The target was a bacterial DUF2442 domain-containing protein.

Target sequence: MDDVDLDVYPTDPVKVEAREGLSIWLEFADGASGRVDLSHLADVPIFSAWHKREFFESVHINDDFAIEWDEMLQLCPDSMYLRVTGKSAEEVFPRSKGAPVDA

Starting nanobody, numbered sequentially along its chain: EVQLVESGGGLVQAGESLRLSCAASGSISEMSTVGWYRQPPGKQREGVAAILGYGRTRYAESVKGRFAISKANAKNTVYLQMNSLRPEDTAVYYCKVLRGYIAYWGQGTQVTVSS

Backbone model:
């Protein structure tokens, strides 16, 4: 066991597996888990590599706990946690009410 | 498309500090992750530090306690404070942001630490 485990947050992904079609299975440190369907992105040209099964199956959690296929195609782990659990960002990641939303 | 420009690199002595800046052409409040990576001479690019979309930070074990990532949303700028620099920190440092499902990278800034 190494000291990196001391920085693991409950919402960190701990496992990702490619599943049938263009979906992935995710498990998080707090025990949440679920399937995420990415097939709606398959026709966008930058995601065309997902049609190669070997590439889609290469999905992994990198040293930054990001969910990635390569250095360009990645998923935000916090966004995936919210999608899997159905919780709101305010419920899981509280932040200041005064922060501006516009550009 | 997001354009990123890193600055603040240079040549320093071991034990000194540098602060890197990364100016983004878009609003960084819309980025789901912002971070710093580095490529040491003759090695693969490796992650250094990141701020996730809801404010959590991460650090590579080799820099934990010495480096600090931060951002200023009003300035669309990400920073990396690098303290207690070592010769093995010598690398080209790259800023990265994730918007949607696509990572965007800067062109890099050289940091050289001499003993």
């Amino acid at each position: 066991m190494d000291d990196v485990d001391l920085d693991v947050y409950p919402t960190d992904p701990v496992k990702v597996e490619a599943r049938e079609g263009l979906s992935i299975w995710l498990e998080f440190a707090d025990g949440a888990s679920g399937r995420v369907d990415l097939s709606h992105l398959a026709d966008v040209p930058i995601f065309s590599a997902w049609h190669k099964r070997e590439f889609f199956e290469s999905v992994h959690i990198n040293d930054d706990f990001a969910i990635e296929w390569d250095e360009m195609l990645q998923l935000c782990p916090d966004s995936m946690y919210l999608r899997v659990t159905g919780k709101s960002a305010e419920e899981v990641f509280p932040r200041s009410k005064g922060a501006p939303v516009d550009a | 498309e997001v354009q990123l420009v890193e600055s603040g690199g240079g040549l320093v002595q071991a034990g000194e500090s540098l602060r890197l800046s990364c100016a983004a052409s878009g609003s960084i409040s819309e980025m789901s992750t912002v971070g710093w990576y580095r490529q040491p001479p003759g090695k693969q690019r490796e992650g250094v530090a990141a701020i996730l979309g809801y404010g959590r930070t991460r650090y590579a074990e080799s820099v934990k306690g010495r480096f600090a990532i931060s951002k200023a949303n009003a300035k669309n700028t990400v920073y990396l404070q690098m303290n207690s620099l070592r010769p093995e920190d010598t690398a080209v440092y790259y800023c990265k942001v994730l918007r949607g499902y696509i990572a965007y990278w800067g062109q890099g800034t050289q940091v050289t630490v001499s003993s």

All structures and changes in binding were predicted by computer, and none was checked by measurement.

## Step 1: Position 51

Mutating the binder's isoleucine 51 to tyrosine spared predicted affinity for the target. Ile51, in the CDR2 loop, had no lasting contact, and Tyr51 only grazed target Ala99. The pose shifted: binder Leu52 gained packing against target Tyr9, while binder Tyr54 left target Asp78, Leu82 and Ala89. These changes may have cancelled out. The starting design remained the baseline.

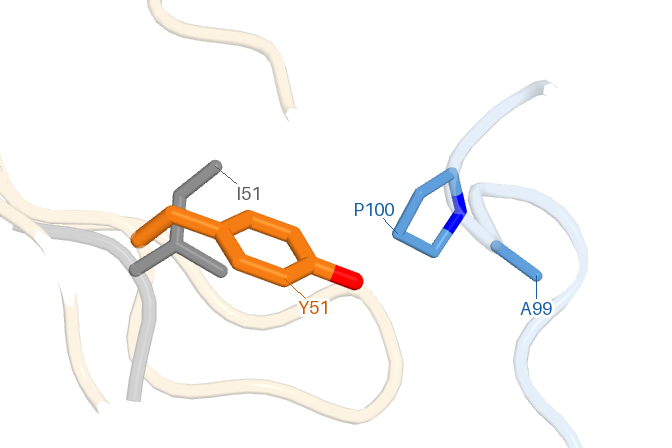
Isoleucine 51 to tyrosine with target Ala99 and Pro100, showing the old side chain in gray, the new in orange and the target's residues in blue. Each close-up shows one of several predicted models, with close polar atoms joined by dashes; some don't hold up in repeat predictions, and the text doesn't count them.

## Step 2: Positions 32 and 54

Here serine 32 to aspartate and tyrosine 54 to leucine lowered predicted binding. Ser32, in CDR1, had rested against target Cys76, and Tyr54 against target Asp78, Leu82, Ala89 and Phe93. The variant could not be placed reliably, but an added negative charge facing an acidic target, or the missing aromatic ring, could have been responsible.

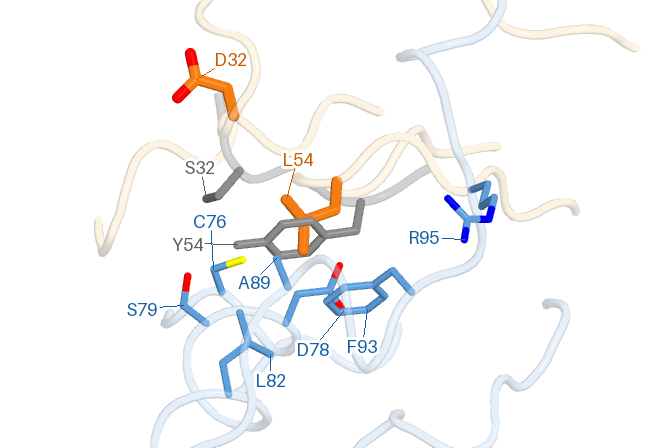
Serine 32 to aspartate and tyrosine 54 to leucine, with target Cys76, Asp78, Leu82 and Phe93.

## Step 3: Positions 102 and 103

With isoleucine 102 to tryptophan and alanine 103 to tyrosine, modelled binding suffered badly. In CDR3, Ile102 had touched target Ile46, while Ala103 lay against target Met72 and paired with its backbone. No dependable pose emerged. The large rings may have crowded this close backbone pairing.

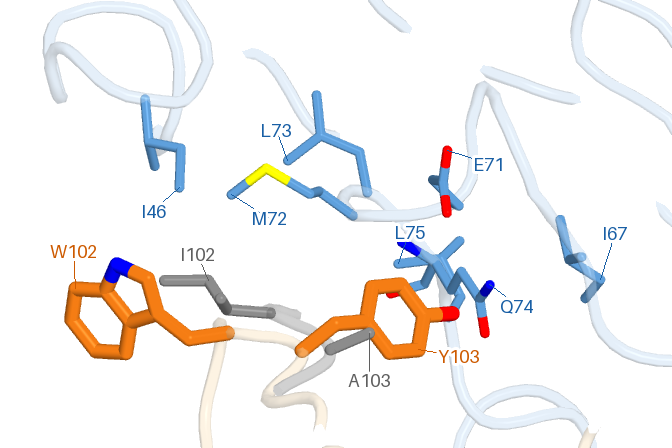
Isoleucine 102 to tryptophan and alanine 103 to tyrosine, overlaid on the baseline pose with target Ile46 and Met72.

## Step 4: Positions 54 and 103

Mutating tyrosine 54 to phenylalanine and alanine 103 to glycine compromised predicted affinity and left the pose uncertain. Position 54 lost its hydroxyl, and position 103 lost the methyl group beside target Met72. Glycine might also have loosened the backbone, though neither mutation was tested alone.

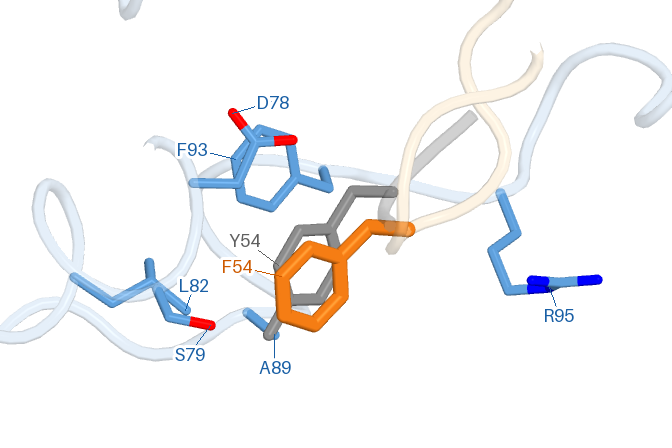
Tyrosine 54 to phenylalanine, with target Asp78, Leu82, Ala89 and Phe93.

## Step 5: Positions 56, 58 and 96

Here arginine 56 to tyrosine, arginine 58 to methionine and lysine 96 to leucine sharply lowered computed binding. Arg56 had formed salt bridges with target Asp12 and Asp78, Arg58 had paired with the same Asp12, and Lys96 had hydrogen-bonded to target Gln74. No clear pose survived, plausibly because so much positive charge was withdrawn from an acidic partner.

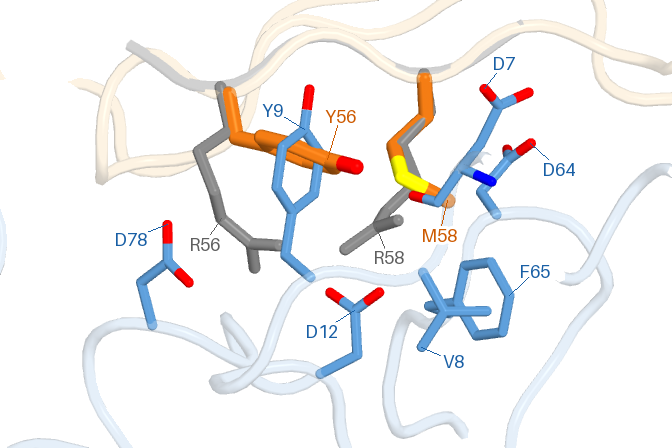
Arginine 56 to tyrosine and arginine 58 to methionine, overlaid on the baseline pose with target Tyr9, Asp12, Asp64 and Asp78.

## Step 6: Position 27

With serine 27 to aspartate, predicted binding was essentially unaffected. Neither side chain at this CDR1 position engaged the target consistently, which probably explained why the charge was tolerated. The baseline kept serine.

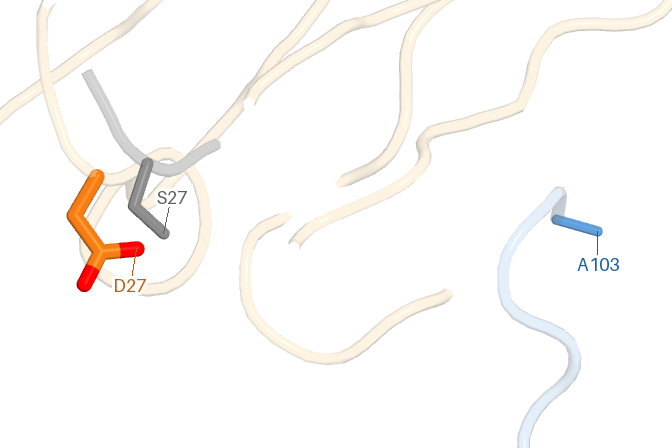
Serine 27 to aspartate, with the target's Ala103.

## Step 7: Positions 56, 96 and 98

Mutating arginine 56 to tyrosine, lysine 96 to threonine and leucine 98 to glutamine severely compromised expected affinity. Besides removing positive charges, this put a polar amide where Leu98 had leaned on target Gln74 and Cys76. Either loss could have mattered, and there was no trustworthy pose to inspect.

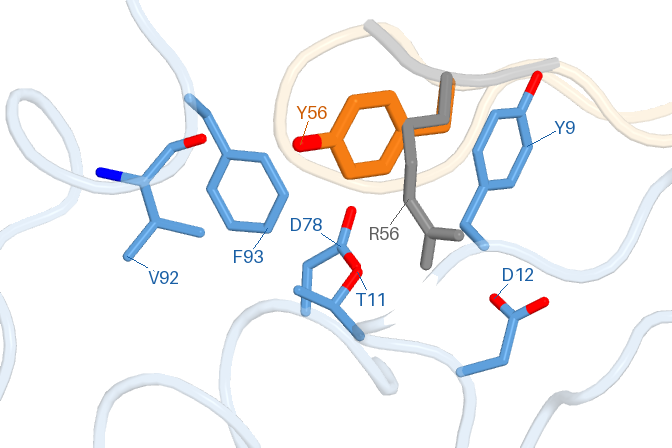
Arginine 56 to tyrosine, overlaid on the baseline pose with target Tyr9, Asp12 and Asp78.

## Step 8: Positions 27 and 56

Here serine 27 to phenylalanine and arginine 56 to tryptophan lowered predicted binding, with the pose unresolved. Ser27 had no regular partner, so suspicion fell on Trp56, which could not reproduce arginine's salt bridges to target Asp12 and Asp78.

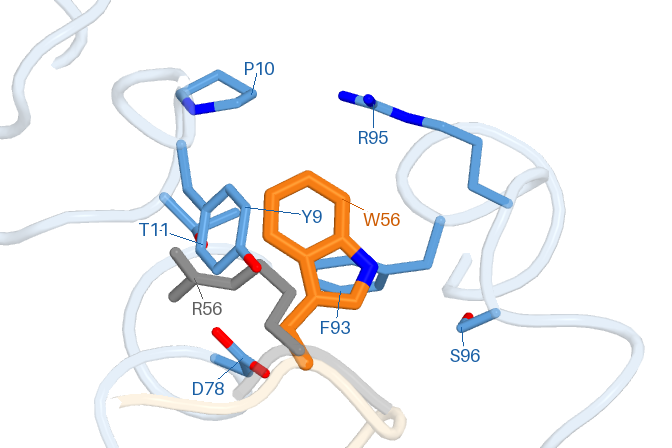
Arginine 56 to tryptophan, with target Tyr9, Asp78 and Phe93.

## Step 9: Positions 33 and 51

With threonine 33 to leucine and isoleucine 51 to tyrosine, modelled binding improved. Thr33, in CDR1, had only brushed target Cys76, whereas the longer Leu33 packed against target Asp64, which also gained a salt bridge from binder Lys96. Tyr51 made no lasting contact, and binder Leu52 and Tyr54 changed contacts as in step 1. Since Tyr51 alone had been neutral, the gain likely came from Leu33 or the combination. Both entered the baseline.

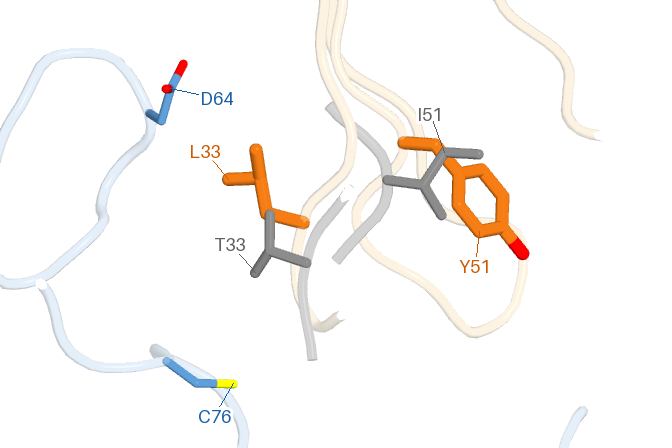
Threonine 33 to leucine and isoleucine 51 to tyrosine, with target Asp64 and Cys76.

## Step 10: Positions 101 and 103

Mutating tyrosine 101 to arginine and alanine 103 to tyrosine greatly compromised predicted affinity. Tyr101 had nestled against target Phe47 and Leu75, with a backbone hydrogen bond to target Gln74. The new pose was unreliable, but a charge probably suited that greasy patch poorly, and bulk at binder position 103 was again suspect.

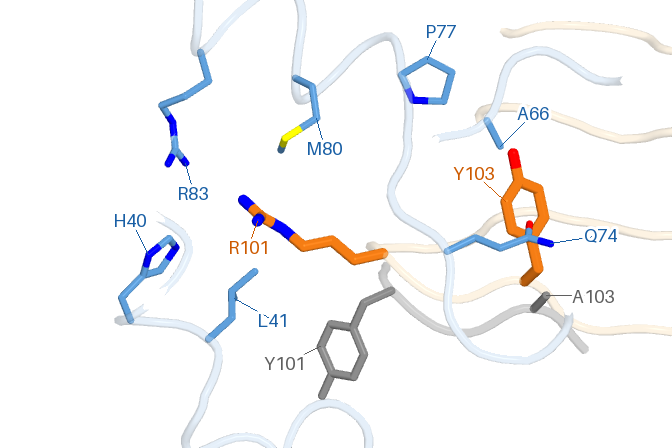
Tyrosine 101 to arginine and alanine 103 to tyrosine, with target Leu41, Gln74 and Pro77.

## Step 11: Positions 57, 58 and 98

Here threonine 57 to tyrosine, arginine 58 to glutamine and leucine 98 to threonine lowered computed binding steeply, leaving no convincing pose. Thr57 had bonded to target Tyr9 through its backbone. Neutral glutamine could not replace Arg58's salt bridge to target Asp12, and threonine probably offered target Gln74 less packing surface than Leu98 had.

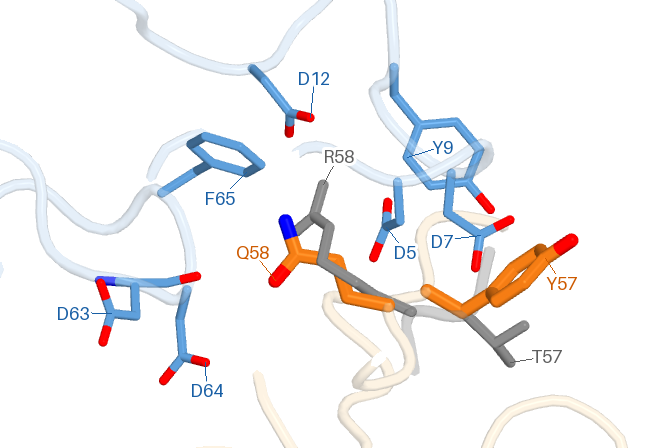
Threonine 57 to tyrosine and arginine 58 to glutamine, overlaid on the baseline pose with target Asp7, Tyr9, Asp12 and Phe65.

## Step 12: Position 56

With arginine 56 to leucine alone, predicted binding suffered heavily. In this baseline, Arg56 lay against target Tyr9 and Phe93, hydrogen-bonded to target Thr11 and formed a salt bridge with target Asp78. The variant had no settled pose. Leucine could offer only packing, perhaps leaving Asp78 short of a polar partner.

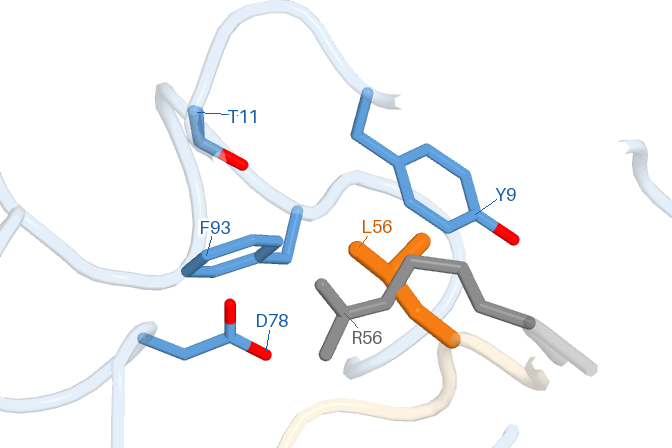
Arginine 56 to leucine, with target Tyr9, Thr11, Asp78 and Phe93.

## Step 13: Positions 33, 52 and 56

Mutating leucine 33 to isoleucine, leucine 52 to threonine and arginine 56 to leucine boosted predicted affinity. Leu56 kept the packing against target Tyr9 and Phe93, while Thr52 added a hydrogen bond to target Asp78. Ile33 only skimmed target Asp64, Ala66 and Pro77. Binder Tyr54 regained target Asp78, and binder Arg58 traded its hydrogen bond to target Asp64's backbone for packing against target Tyr9.

Leu56, so costly alone, was thus acceptable in company, possibly because Thr52 took over as Asp78's polar partner. All three mutations joined the baseline.

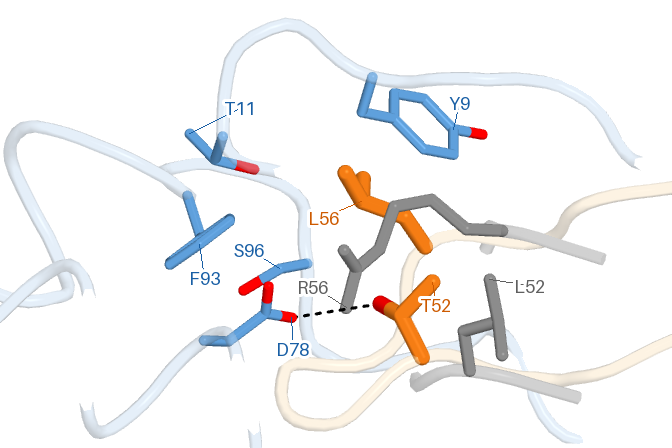
Leucine 52 to threonine and arginine 56 to leucine, with target Tyr9, Asp78 and Phe93.

## Step 14: Position 53

Here glycine 53 to glutamate raised modelled binding. Gly53's backbone had hydrogen-bonded to target Asp78, yet Glu53 held no stable contact. Elsewhere, binder Ile33 settled against target Ala66 and binder Ile102 against target Met72, while binder Thr52 left target Tyr9. The contacts did not clearly explain the gain, which may have been indirect. Glu53 was carried into the baseline.

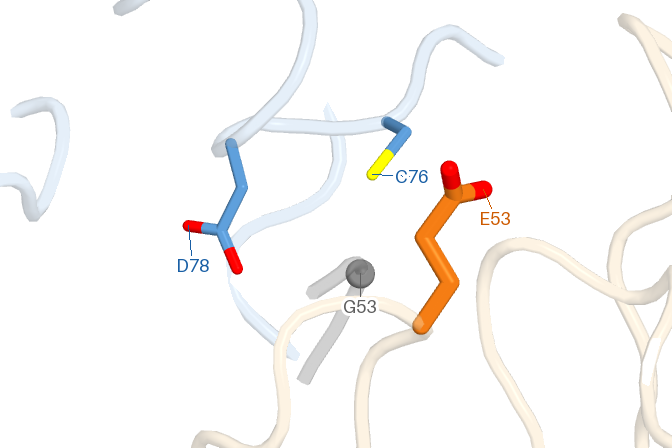
Glycine 53 to glutamate, with target Cys76 and Asp78.

## Step 15: Positions 51, 52 and 54

With tyrosine 51 to isoleucine, threonine 52 to arginine and tyrosine 54 to proline, expected binding suffered. Position 51 stayed out of contact, and Arg52 formed salt bridges with target Asp12 and Asp78 and a hydrogen bond to target Thr11. But where Tyr54 had covered target Asp78, Leu82, Ala89 and Phe93, proline reached only Phe93. Lost packing or a constrained loop may have outweighed the new charge pairing.

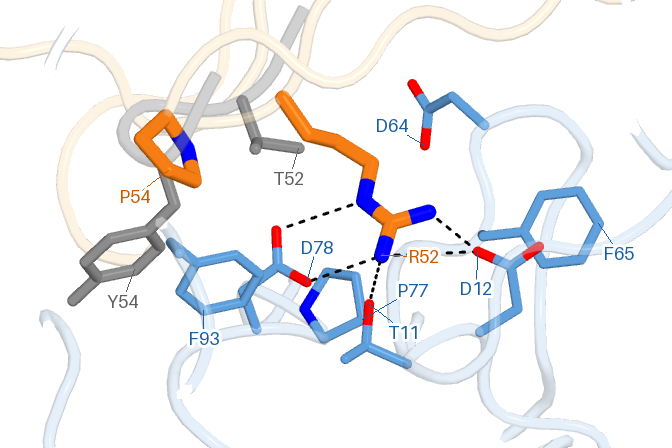
Threonine 52 to arginine and tyrosine 54 to proline, with target Thr11, Asp12, Asp78 and Phe93.

## Step 16: Positions 52 and 98

Mutating threonine 52 to asparagine and leucine 98 to isoleucine strongly compromised predicted affinity. Asn52 kept the hydrogen bond to target Asp78 but lost the packing there. Ile98 retained target Gln74 while losing target Leu75 and Cys76. Binder Tyr54 and Thr57 gained hydrogen bonds, but contacts with target Asp63 and Ala66 disappeared. Both swaps were chemically mild, suggesting that shape mattered.

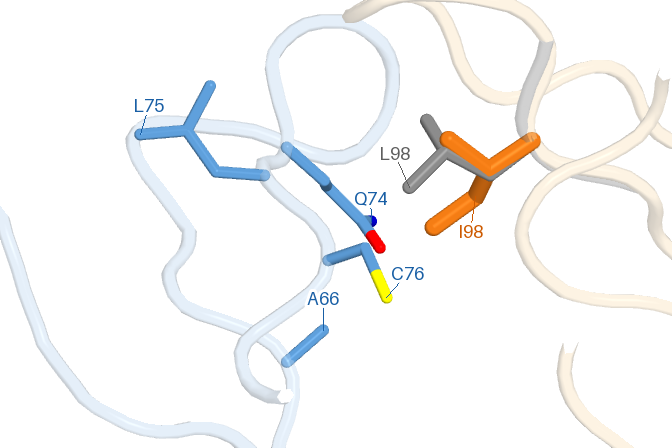
Leucine 98 to isoleucine, with target Ala66, Gln74, Leu75 and Cys76.

## Step 17: Positions 54, 57 and 98

Here tyrosine 54 to tryptophan, threonine 57 to tryptophan and leucine 98 to glycine lowered computed binding drastically, and no credible pose remained. Glycine removed the side chain that had covered target Gln74 through Cys76, while the tryptophans may have crowded CDR2 near target Tyr9 and Asp78.

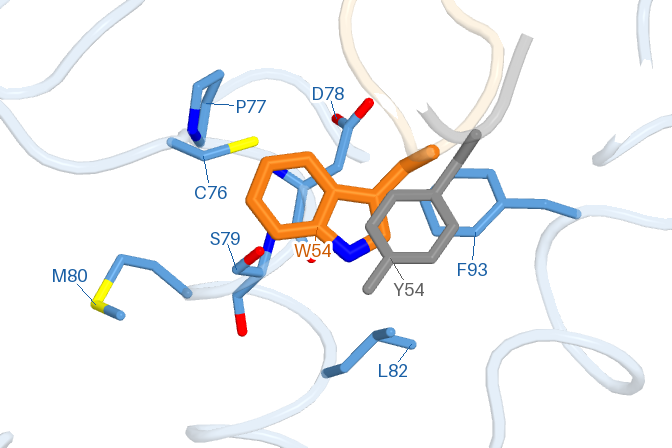
Tyrosine 54 to tryptophan, overlaid on the baseline pose with target Asp78, Leu82 and Phe93.

## What the predictions favored

The best design came from step 14 and was predicted to bind far better than the start. It carried Ile33, Tyr51, Thr52, Glu53 and Leu56.

Final sequence: EVQLVESGGGLVQAGESLRLSCAASGSISEMSIVGWYRQPPGKQREGVAAYTEYGLTRYAESVKGRFAISKANAKNTVYLQMNSLRPEDTAVYYCKVLRGYIAYWGQGTQVTVSS

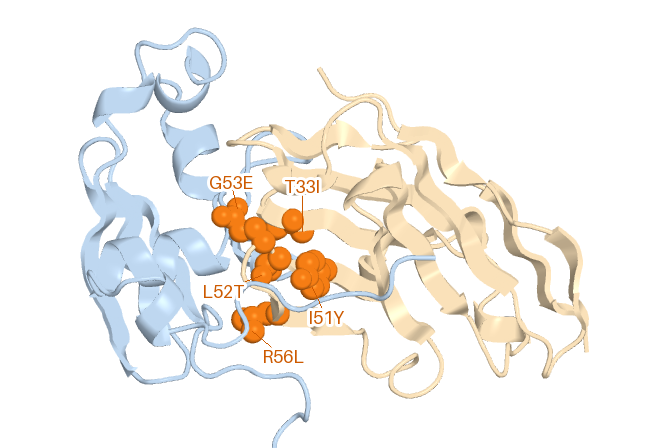
The final complex, with the target in pale blue, the binder in pale orange and side chains that differ from the start as orange spheres.

The predictions favored leaving the binder's CDR3 intact: leucine at 98 against target Gln74 through Cys76, an aromatic ring at 101 against target Leu41, Phe47 and Leu75, and isoleucine at 102 and a small alanine at 103 beside target Met72. In CDR1, they favored a branched hydrophobic residue at 33 near target Asp64.

In CDR2, they favored tyrosine at 54 over target Leu82, Ala89 and Phe93, along with a polar partner for target Asp78, supplied by Arg56 or, alongside Leu56, by Thr52. Binder Arg58 and Lys96 met the target's aspartates with positive charge, while the untested framework residues Arg45 and Lys64 paired with target Glu71 and Asp7.

The designs that fared poorly in the predictions removed positive charge without compensation, added bulk at 102 or 103, or replaced Tyr54, Leu98 or Tyr101. Most of those mutations came in groups, so these warnings were firmer for the combinations than for any single residue.